CopC, a methionine-rich copper-binding protein from Sphingomonadaceae, posed a problem of gripping a greasy, pliable surface. The site combined flexible methionine side chains with prolines, loop backbone and a few charged residues, and a nanobody had to accommodate this mixture.

The target sequence, possibly one domain of the protein, was: MRSLISALATTTLIVAAPALAHPKLLASTPAANATVKPLAKVELSFSEALVARLSTAQLVMTGMPGMADHPAMPMQGRVAIGPDGKSLVVTFARPLAAGSYRLSYQVVSADTHKVEGAIEFKVR

The starting nanobody was: QVQLQESGGGLVQAGGSLRLSCAASGSISSNNYWTWYRQAPGKQREWVATMMSSGSTKYASSVEGRFTLSRDNAKNTVYLQMNSLKPEDTAVYYCNLLMDFRFYWGQGTQVTVSS

Predicted starting complex, target first:
Amino acid sequence: MRSLISALATTTLIVAAPALAHPKLLASTPAANATVKPLAKVELSFSEALVARLSTAQLVMTGMPGMADHPAMPMQGRVAIGPDGKSLVVTFARPLAAGSYRLSYQVVSADTHKVEGAIEFKVR
Amino acid sequence: QVQLQESGGGLVQAGGSLRLSCAASGSISSNNYWTWYRQAPGKQREWVATMMSSGSTKYASSVEGRFTLSRDNAKNTVYLQMNSLKPEDTAVYYCNLLMDFRFYWGQGTQVTVSS
Repeated sequence: MRSLISALATTTLIVAAPALAHPKLLASTPAANATVKPLAKVELSFSEALVARLSTAQLVMTGMPGMADHPAMPMQGRVAIGPDGKSLVVTFARPLAAGSYRLSYQVVSADTHKVEGAIEFKVR
Repeated sequence: QVQLQESGGGLVQAGGSLRLSCAASGSISSNNYWTWYRQAPGKQREWVATMMSSGSTKYASSVEGRFTLSRDNAKNTVYLQMNSLKPEDTAVYYCNLLMDFRFYWGQGTQVTVSS
């Protein structure tokens, strides 16, 4: 008498946790903490489509080469959503002068989630 | 397009006063920042005072309470009133205008404070 032992395959259920549908910064031009030549555009690519009228960015010059103390100087740029609907594009009337910069952003996804952040870069 | 000319520097005894002027030639946009910097012999250039585009003023801690920044928009001119001068204030003072994402620099004016 051969007893057939049925091997129960233990299927491990991997339960995916619900993902929060928040826009995530995927890339920036210039890259965070980069040193670049004068540029007139900063582009931030996000994981989700953005709502233009609810998405903002502010540029601040935080320093100049060779100076330890410098007041933060807000600088006005034009904010738009790029053609893919997922990028925040900030343009300036002229290439940025040499200095240290912080671009702060507040973006709202099409599903109404809000994310804030900043990138820093230098122009030489 | 814009050129800056500083004036009002000179030799003064400690405790004295001077008024620096910086006049701009050409058109000034409404969103601008006027800044005074200074550089003493053998030292790095340092920030002194800034007039924000709103008209509010900010000062380095070493000069706050002694220096006052003002402007005359009709003349496209900023002034730095320097009171209670110290030998440590001896430097070349540079005017700077940040406008349209560009810096414009003056050639500097010498301030010498004797003890």

Every structure and outcome here was computed: a prediction model judged each interface, and nothing was assayed. Residues are numbered sequentially along each chain, without an antibody numbering scheme. Each design was compared with the working design, the best one up to that point.

## Design 1: F101G

F101G removed a CDR3 side chain that lay against the target's Met75, Phe92 and Leu96. Predicted affinity fell, and the model could not place the nanobody with confidence. Glycine probably left this hydrophobic patch uncovered and may also have loosened the loop.

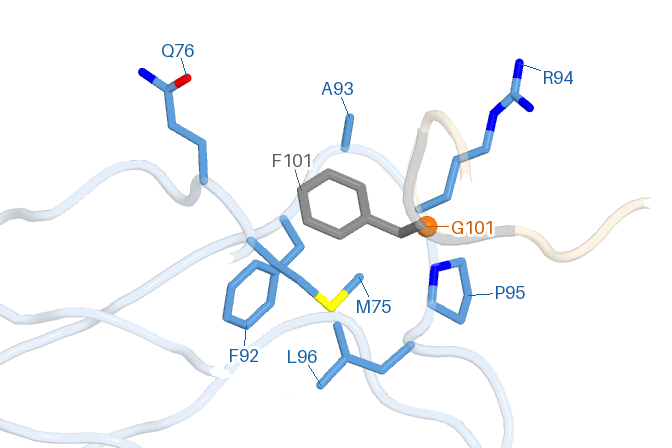
F101G laid onto the earlier pose near target Met75, Phe92 and Leu96, with the old side chain gray, the new residue orange and target residues blue. These views use one predicted model apiece and draw its polar contacts as dashes; the discussion ignores those that don't recur across predictions.

## Design 2: Y104N

Y104N replaced a CDR3 tyrosine that had no consistent contact with the target. Predicted affinity stayed about level. Asparagine found no steady partner either, suggesting that the ring contributed little at this stage.

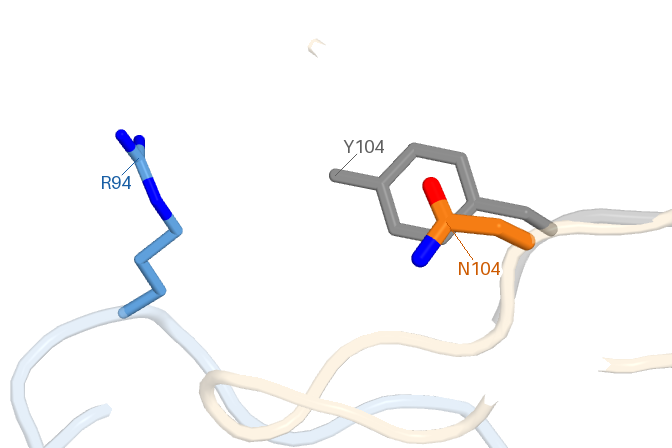
Y104N shown with the target's Arg94.

## Design 3: R102W

The CDR3 arginine replaced in R102W sat near the target's Arg94, pairing two positive charges. By the model, this design was less likely to bind, and its pose was uncertain. Any relief from repulsion may have been outweighed by the difficulty of fitting a bulky indole there.

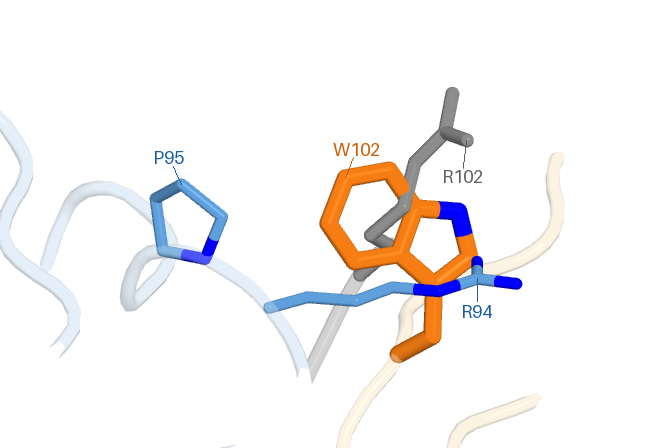
R102W beside the target's Arg94 and Pro95.

## Design 4: F101I

F101I put a branched aliphatic side chain in place of the ring touching the target's Met75, Phe92 and Leu96. Predicted affinity fell sharply, with no reliable pose. Hydrophobicity alone was apparently insufficient, and the patch may need phenylalanine's reach and flat face.

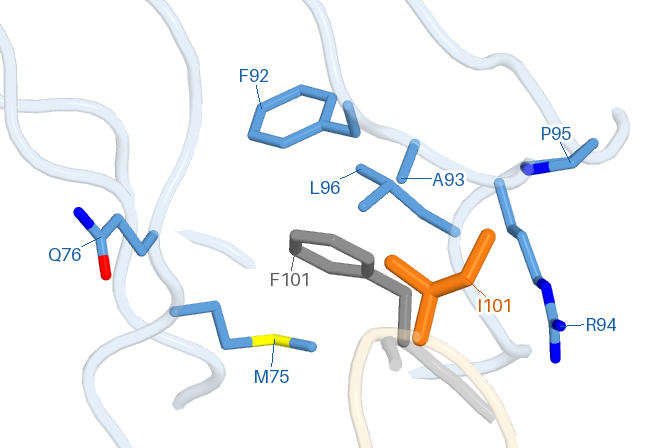
F101I overlaid on the earlier pose, near the target's Met75, Phe92 and Leu96.

## Design 5: D100Q

D100Q neutralized a CDR3 aspartate that only grazed the target's Arg94. The design was about as likely to bind as before, by the model. Glutamine made the same marginal contact, so the negative charge probably added little. The starting sequence remained the working design.

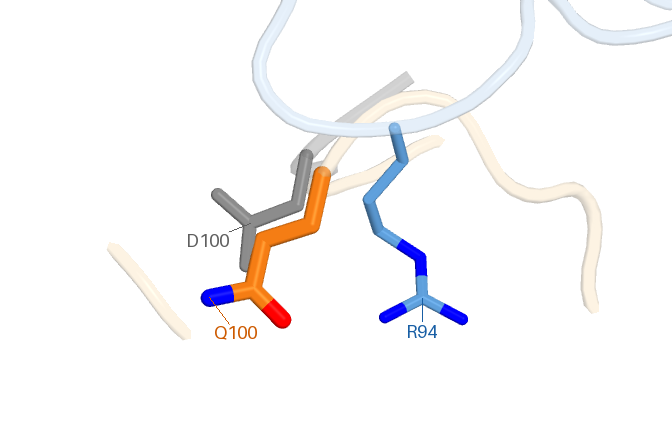
D100Q near the target's Arg94.

## Design 6: F103M

In CDR3, F103M exchanged a ring that rested on the target's Met61, Met64 and Ala97. Predicted affinity rose, and this became the working design. Methionine kept the same partners, while the binder's Tyr33 lost its packing against target Pro74. The contacts did not explain the gain, though a flexible thioether might settle among other methionines more easily than a rigid ring.

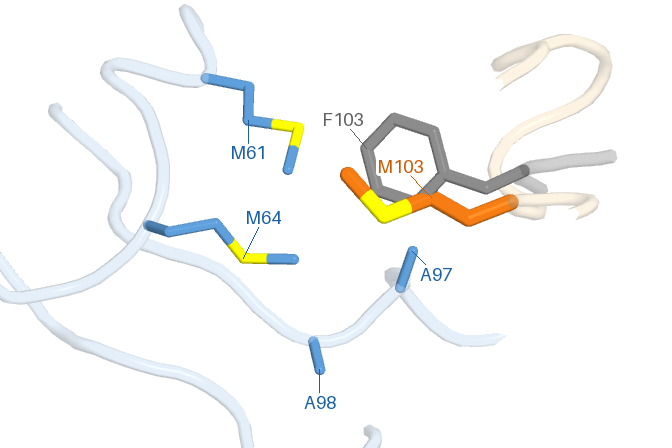
F103M among the target's Met61, Met64, Ala97 and Ala98.

## Design 7: L98I

L98I swapped a CDR3 leucine, then in contact with the target's Met73, for its isomer. The model rated the design far less likely to bind and gave no dependable pose. Moving the branch closer to the backbone preserves size and hydrophobicity, so the loss pointed to a strict shape requirement.

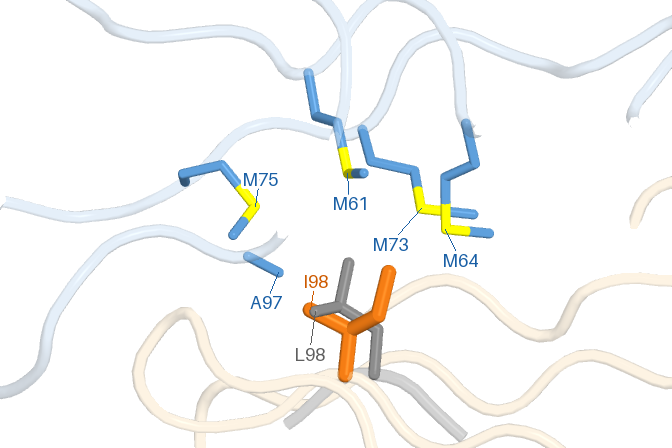
L98I with the target's Met61, Met64, Met73 and Met75.

## Design 8: L98K

L98K introduced a positive charge where leucine touched the target's Met73. A steep fall in predicted affinity followed, and the complex could not be modelled confidently. Lysine lacks leucine's branched shape, and its charge would probably be poorly compensated among methionines.

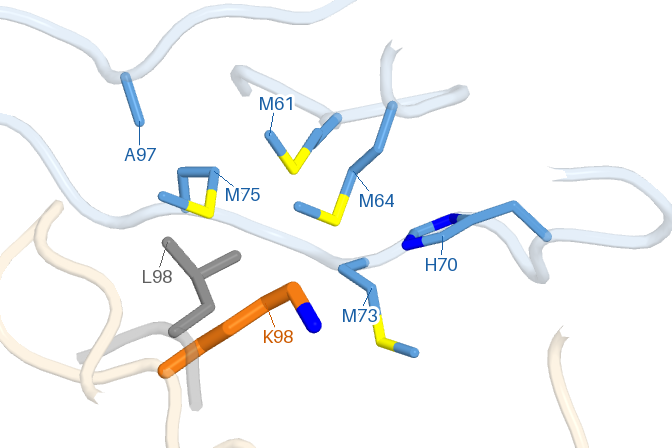
L98K near the target's His70, Met73 and Met75.

## Design 9: Y33I

The CDR1 tyrosine changed in Y33I leaned on the target's Met73 and hydrogen-bonded to the backbone of target Pro74. This design was much less likely to bind, by the model, and its placement was unresolved. Isoleucine offers neither a ring nor a hydroxyl, and either absence could have mattered.

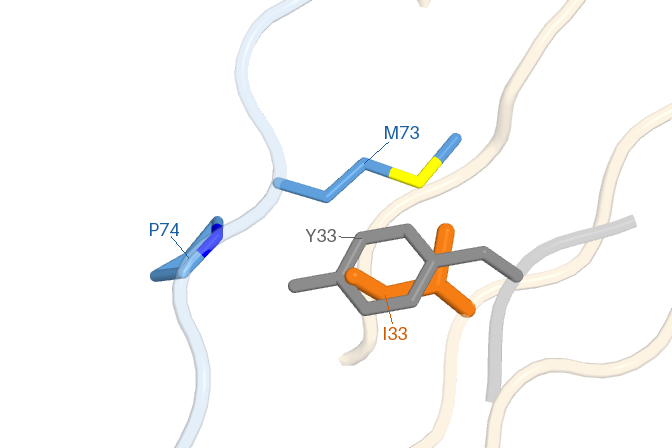
Y33I beside the target's Met73 and Pro74.

## Design 10: R102Q

R102Q removed the charge from an arginine that now pressed against the target's like-charged Arg94. Predicted affinity rose, and the mutation joined F103M in the working design. Glutamine still packed against Arg94 and added a hydrogen bond to the backbone of target Pro95. Elsewhere, the binder's Tyr104 gained a hydrogen bond to Arg94, while its Trp105 lost contact with target Met64. Trading repulsion for hydrogen bonds was the likely benefit.

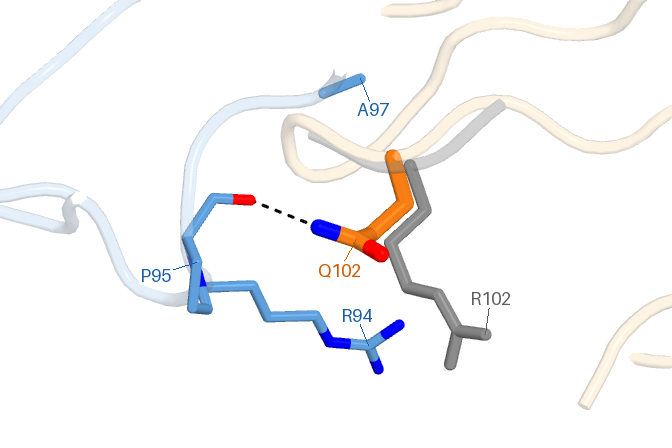
R102Q with the target's Arg94, Pro95 and Ala97.

## Design 11: Y33S

Y33S shortened the tyrosine that covered the target's Met73 and Pro74 and bonded to the latter's backbone. Predicted affinity dropped heavily, and no trustworthy pose emerged. Serine retained a hydroxyl but probably could not reach the same partner. Like isoleucine, it also lacked the ring's packing surface.

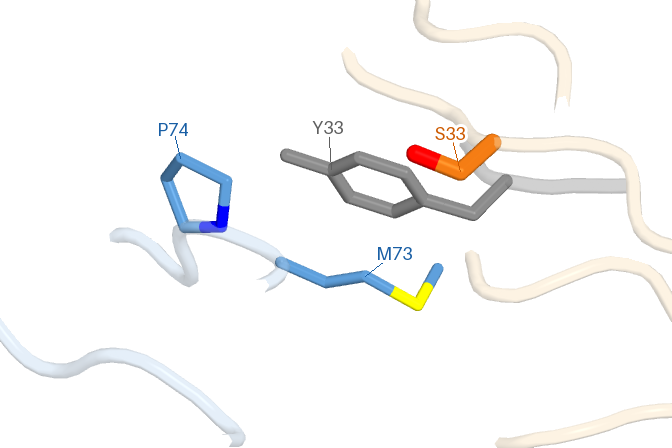
Y33S near the target's Met73 and Pro74.

## Design 12: T50V/M52Y

T50V/M52Y changed two CDR2 residues that both touched the target's Pro71. By the model, the design was more likely to bind, and both mutations were carried forward. Val50 stayed against Pro71, while Tyr52 instead hydrogen-bonded to the backbone of target Ala72. The binder's Trp105 also regained target Met64. A nonpolar neighbor for proline and a new backbone bond were both plausible benefits, but neither mutation was tested alone.

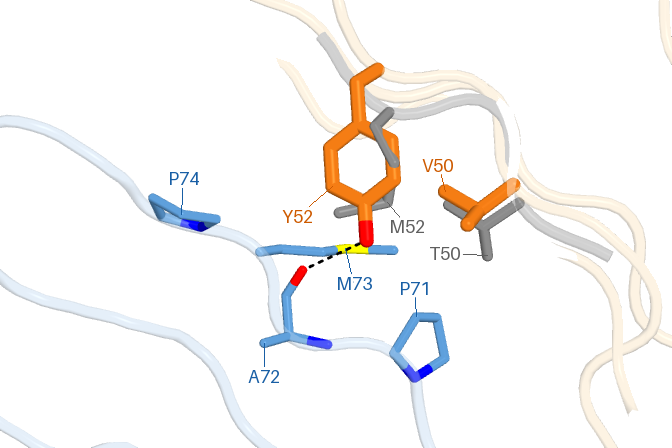
T50V/M52Y along the target's Pro71, Ala72, Met73 and Pro74.

## Design 13: Y104Q

Y104Q replaced a tyrosine that, in the current working design, only brushed the target's Arg94. Predicted affinity was essentially unchanged, and the mutation was not kept. Glutamine had no stable target contact, although the binder's framework Trp47 gained a hydrogen bond to the backbone of target Asp69. As with asparagine, the ring seemed dispensable.

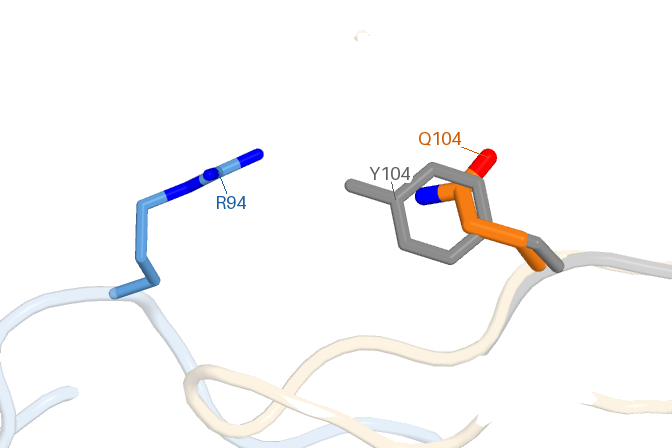
Y104Q shown with the target's Arg94.

## Design 14: Y33M/F101T

Y33M/F101T replaced two aromatic residues. The binder's Tyr33 had packed against target Met73 and Pro74 and bonded to the Pro74 backbone. Its Phe101 had touched target Met75, Gln76, Phe92, Ala93 and Leu96, with a backbone-to-backbone hydrogen bond to Ala97. Predicted affinity fell.

Met33 retained only target Met73, and Thr101 only target Met75, Phe92 and Leu96. Both hydrogen bonds disappeared, as did the one from binder Gln102 to target Pro95. New packing of binder Trp47 on target Met67, and of binder Met103 on target Met73, apparently did not compensate. The loss could not be assigned to either mutation alone.

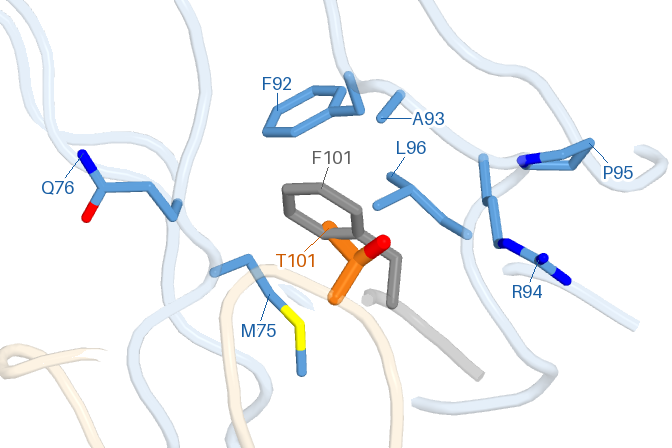
The F101T mutation near the target's Met75, Phe92 and Leu96.

## Design 15: Q102E

Q102E put an acid in place of the amide that lay against the target's Arg94 and bonded to the backbone of its Pro95. The design was far less likely to bind, by the model. Glutamate formed a salt bridge with Arg94, but the Pro95 bond vanished, and the binder's Tyr37 and Leu98 lost packing on target His70 and Met73, respectively. A carboxylate cannot donate a hydrogen bond to a backbone carbonyl, which probably mattered more than the charge attraction.

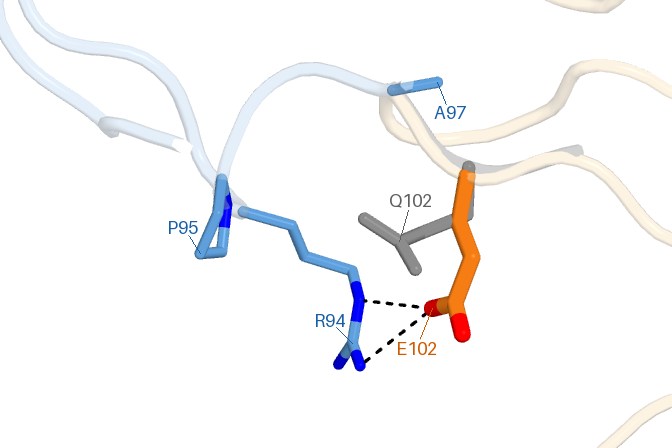
Q102E beside the target's Arg94, Pro95 and Ala97.

## Design 16: V50W

V50W greatly enlarged the CDR2 residue resting on the target's Pro71. Predicted affinity plunged, and the model settled on no clear pose. Threonine and valine had both fitted here, so the indole probably crowded the target loop.

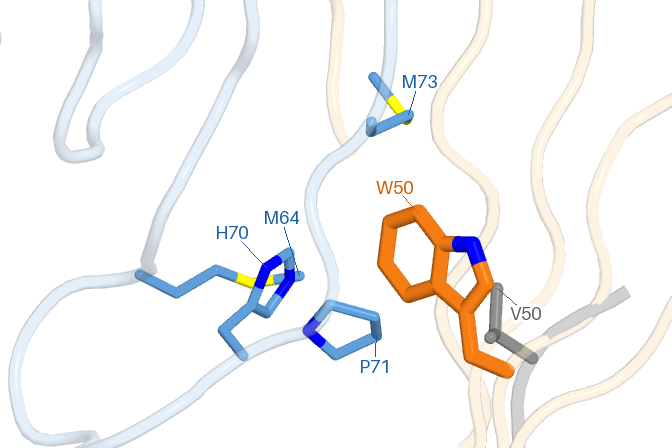
V50W near the target's Met64, His70, Pro71 and Met73.

## Design 17: Q102V

Q102V substituted a short nonpolar side chain for the glutamine contacting the target's Arg94 and Pro95 backbone. Again predicted affinity fell a long way. Valine still touched Arg94 but made no bond to Pro95, and packing was lost between binder Tyr37 and target His70 and between binder Leu98 and target Met73. The resemblance to glutamate suggested that a slender, neutral hydrogen-bond donor here helped seat the wider interface.

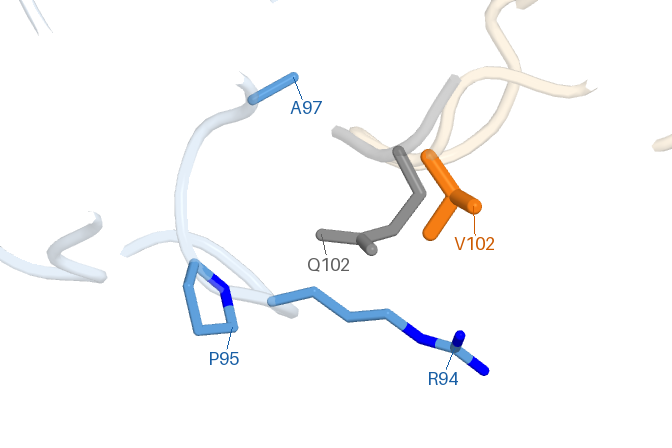
Q102V with the target's Arg94, Pro95 and Ala97.

## Design 18: S53P

S53P altered a CDR2 serine with no lasting target contact. The model judged this design more likely to bind, and it became the working design. Proline made no steady contact either, so the interface offered no direct explanation. It may have stiffened CDR2 in a useful conformation.

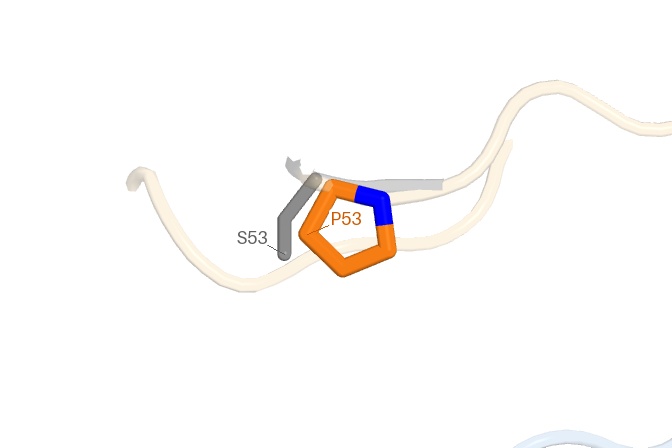
S53P, with no target residue close enough to be drawn.

## Design 19: D100W

D100W placed a large aromatic side chain where aspartate only skimmed the target's Arg94. Predicted affinity fell steeply. Trp100 and the neighboring Phe101 both gained packing on Arg94, but the binder lost hydrogen bonds from Gln102 to target Pro95 and from Tyr104 to Arg94. Its Met103 also left target Ala97. Since glutamine had been tolerated earlier, bulk that disturbed CDR3 was a likelier cause than loss of charge.

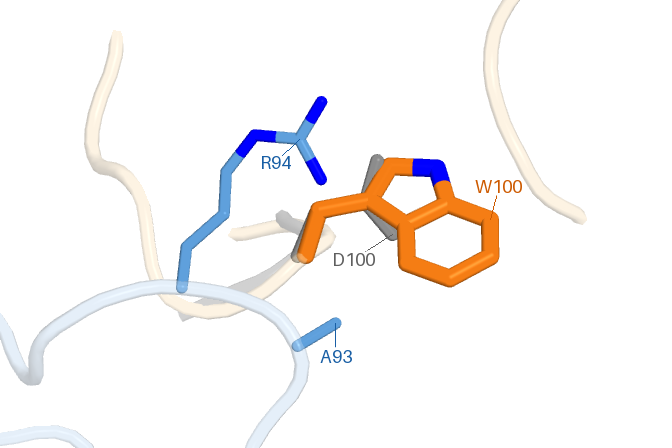
D100W beside the target's Ala93 and Arg94.

## The final design

The best design overall carried T50V/M52Y/S53P/R102Q/F103M. By the model, it was far more likely to bind than the starting nanobody, and its interface was predicted with confidence.

Its sequence was: QVQLQESGGGLVQAGGSLRLSCAASGSISSNNYWTWYRQAPGKQREWVAVMYPSGSTKYASSVEGRFTLSRDNAKNTVYLQMNSLKPEDTAVYYCNLLMDFQMYWGQGTQVTVSS

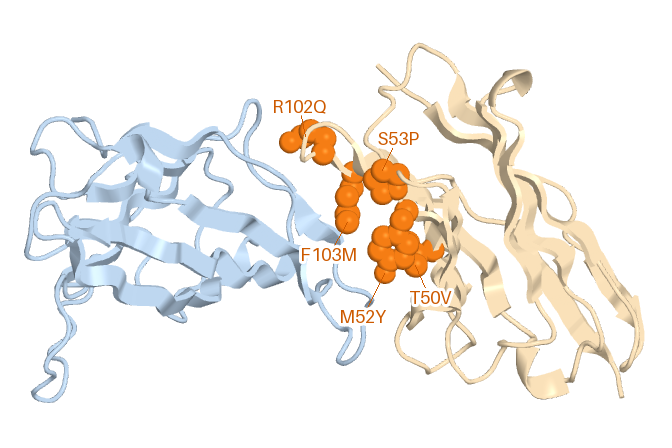
The final complex, with the target pale blue, the binder pale orange and side chains that differ from the start shown as orange spheres.

## What the predictions favored

The predictions favored closely fitted hydrophobic side chains across the target's methionines. In CDR3, that meant the ring of Phe101 over target Met75, Phe92 and Leu96, leucine's particular shape at position 98 against target Met73 and Met75, and a flexible Met103 among target Met61, Met64 and Ala97. In CDR2, small Val50 suited target Pro71. It arrived together with Tyr52, whose backbone bond was not evident in the final model, while Pro53 appeared to help indirectly.

Hydrogen bonds to the target backbone complemented this packing. The binder's Tyr33 supplied both a ring for target Met73 and a bond to Pro74. Its Gln102, a neutral amide beside target Arg94, bonded to Pro95 and outperformed arginine, tryptophan, glutamate and valine. Framework residues Tyr37, Gln44, Arg45, Trp47 and Trp105 engaged the target loop from Met64 to Pro71, although mutations never tested their importance.

The model disfavored replacing the binder's Tyr33, Leu98 or Phe101, even with hydrophobic isoleucine, and putting tryptophan at positions 50, 100 or 102. Neutral amides were tolerated at positions 100 and 104. Added contacts with the target's Arg94, even a salt bridge, did not raise predicted affinity when they came at the expense of the backbone bond to Pro95 and packing elsewhere.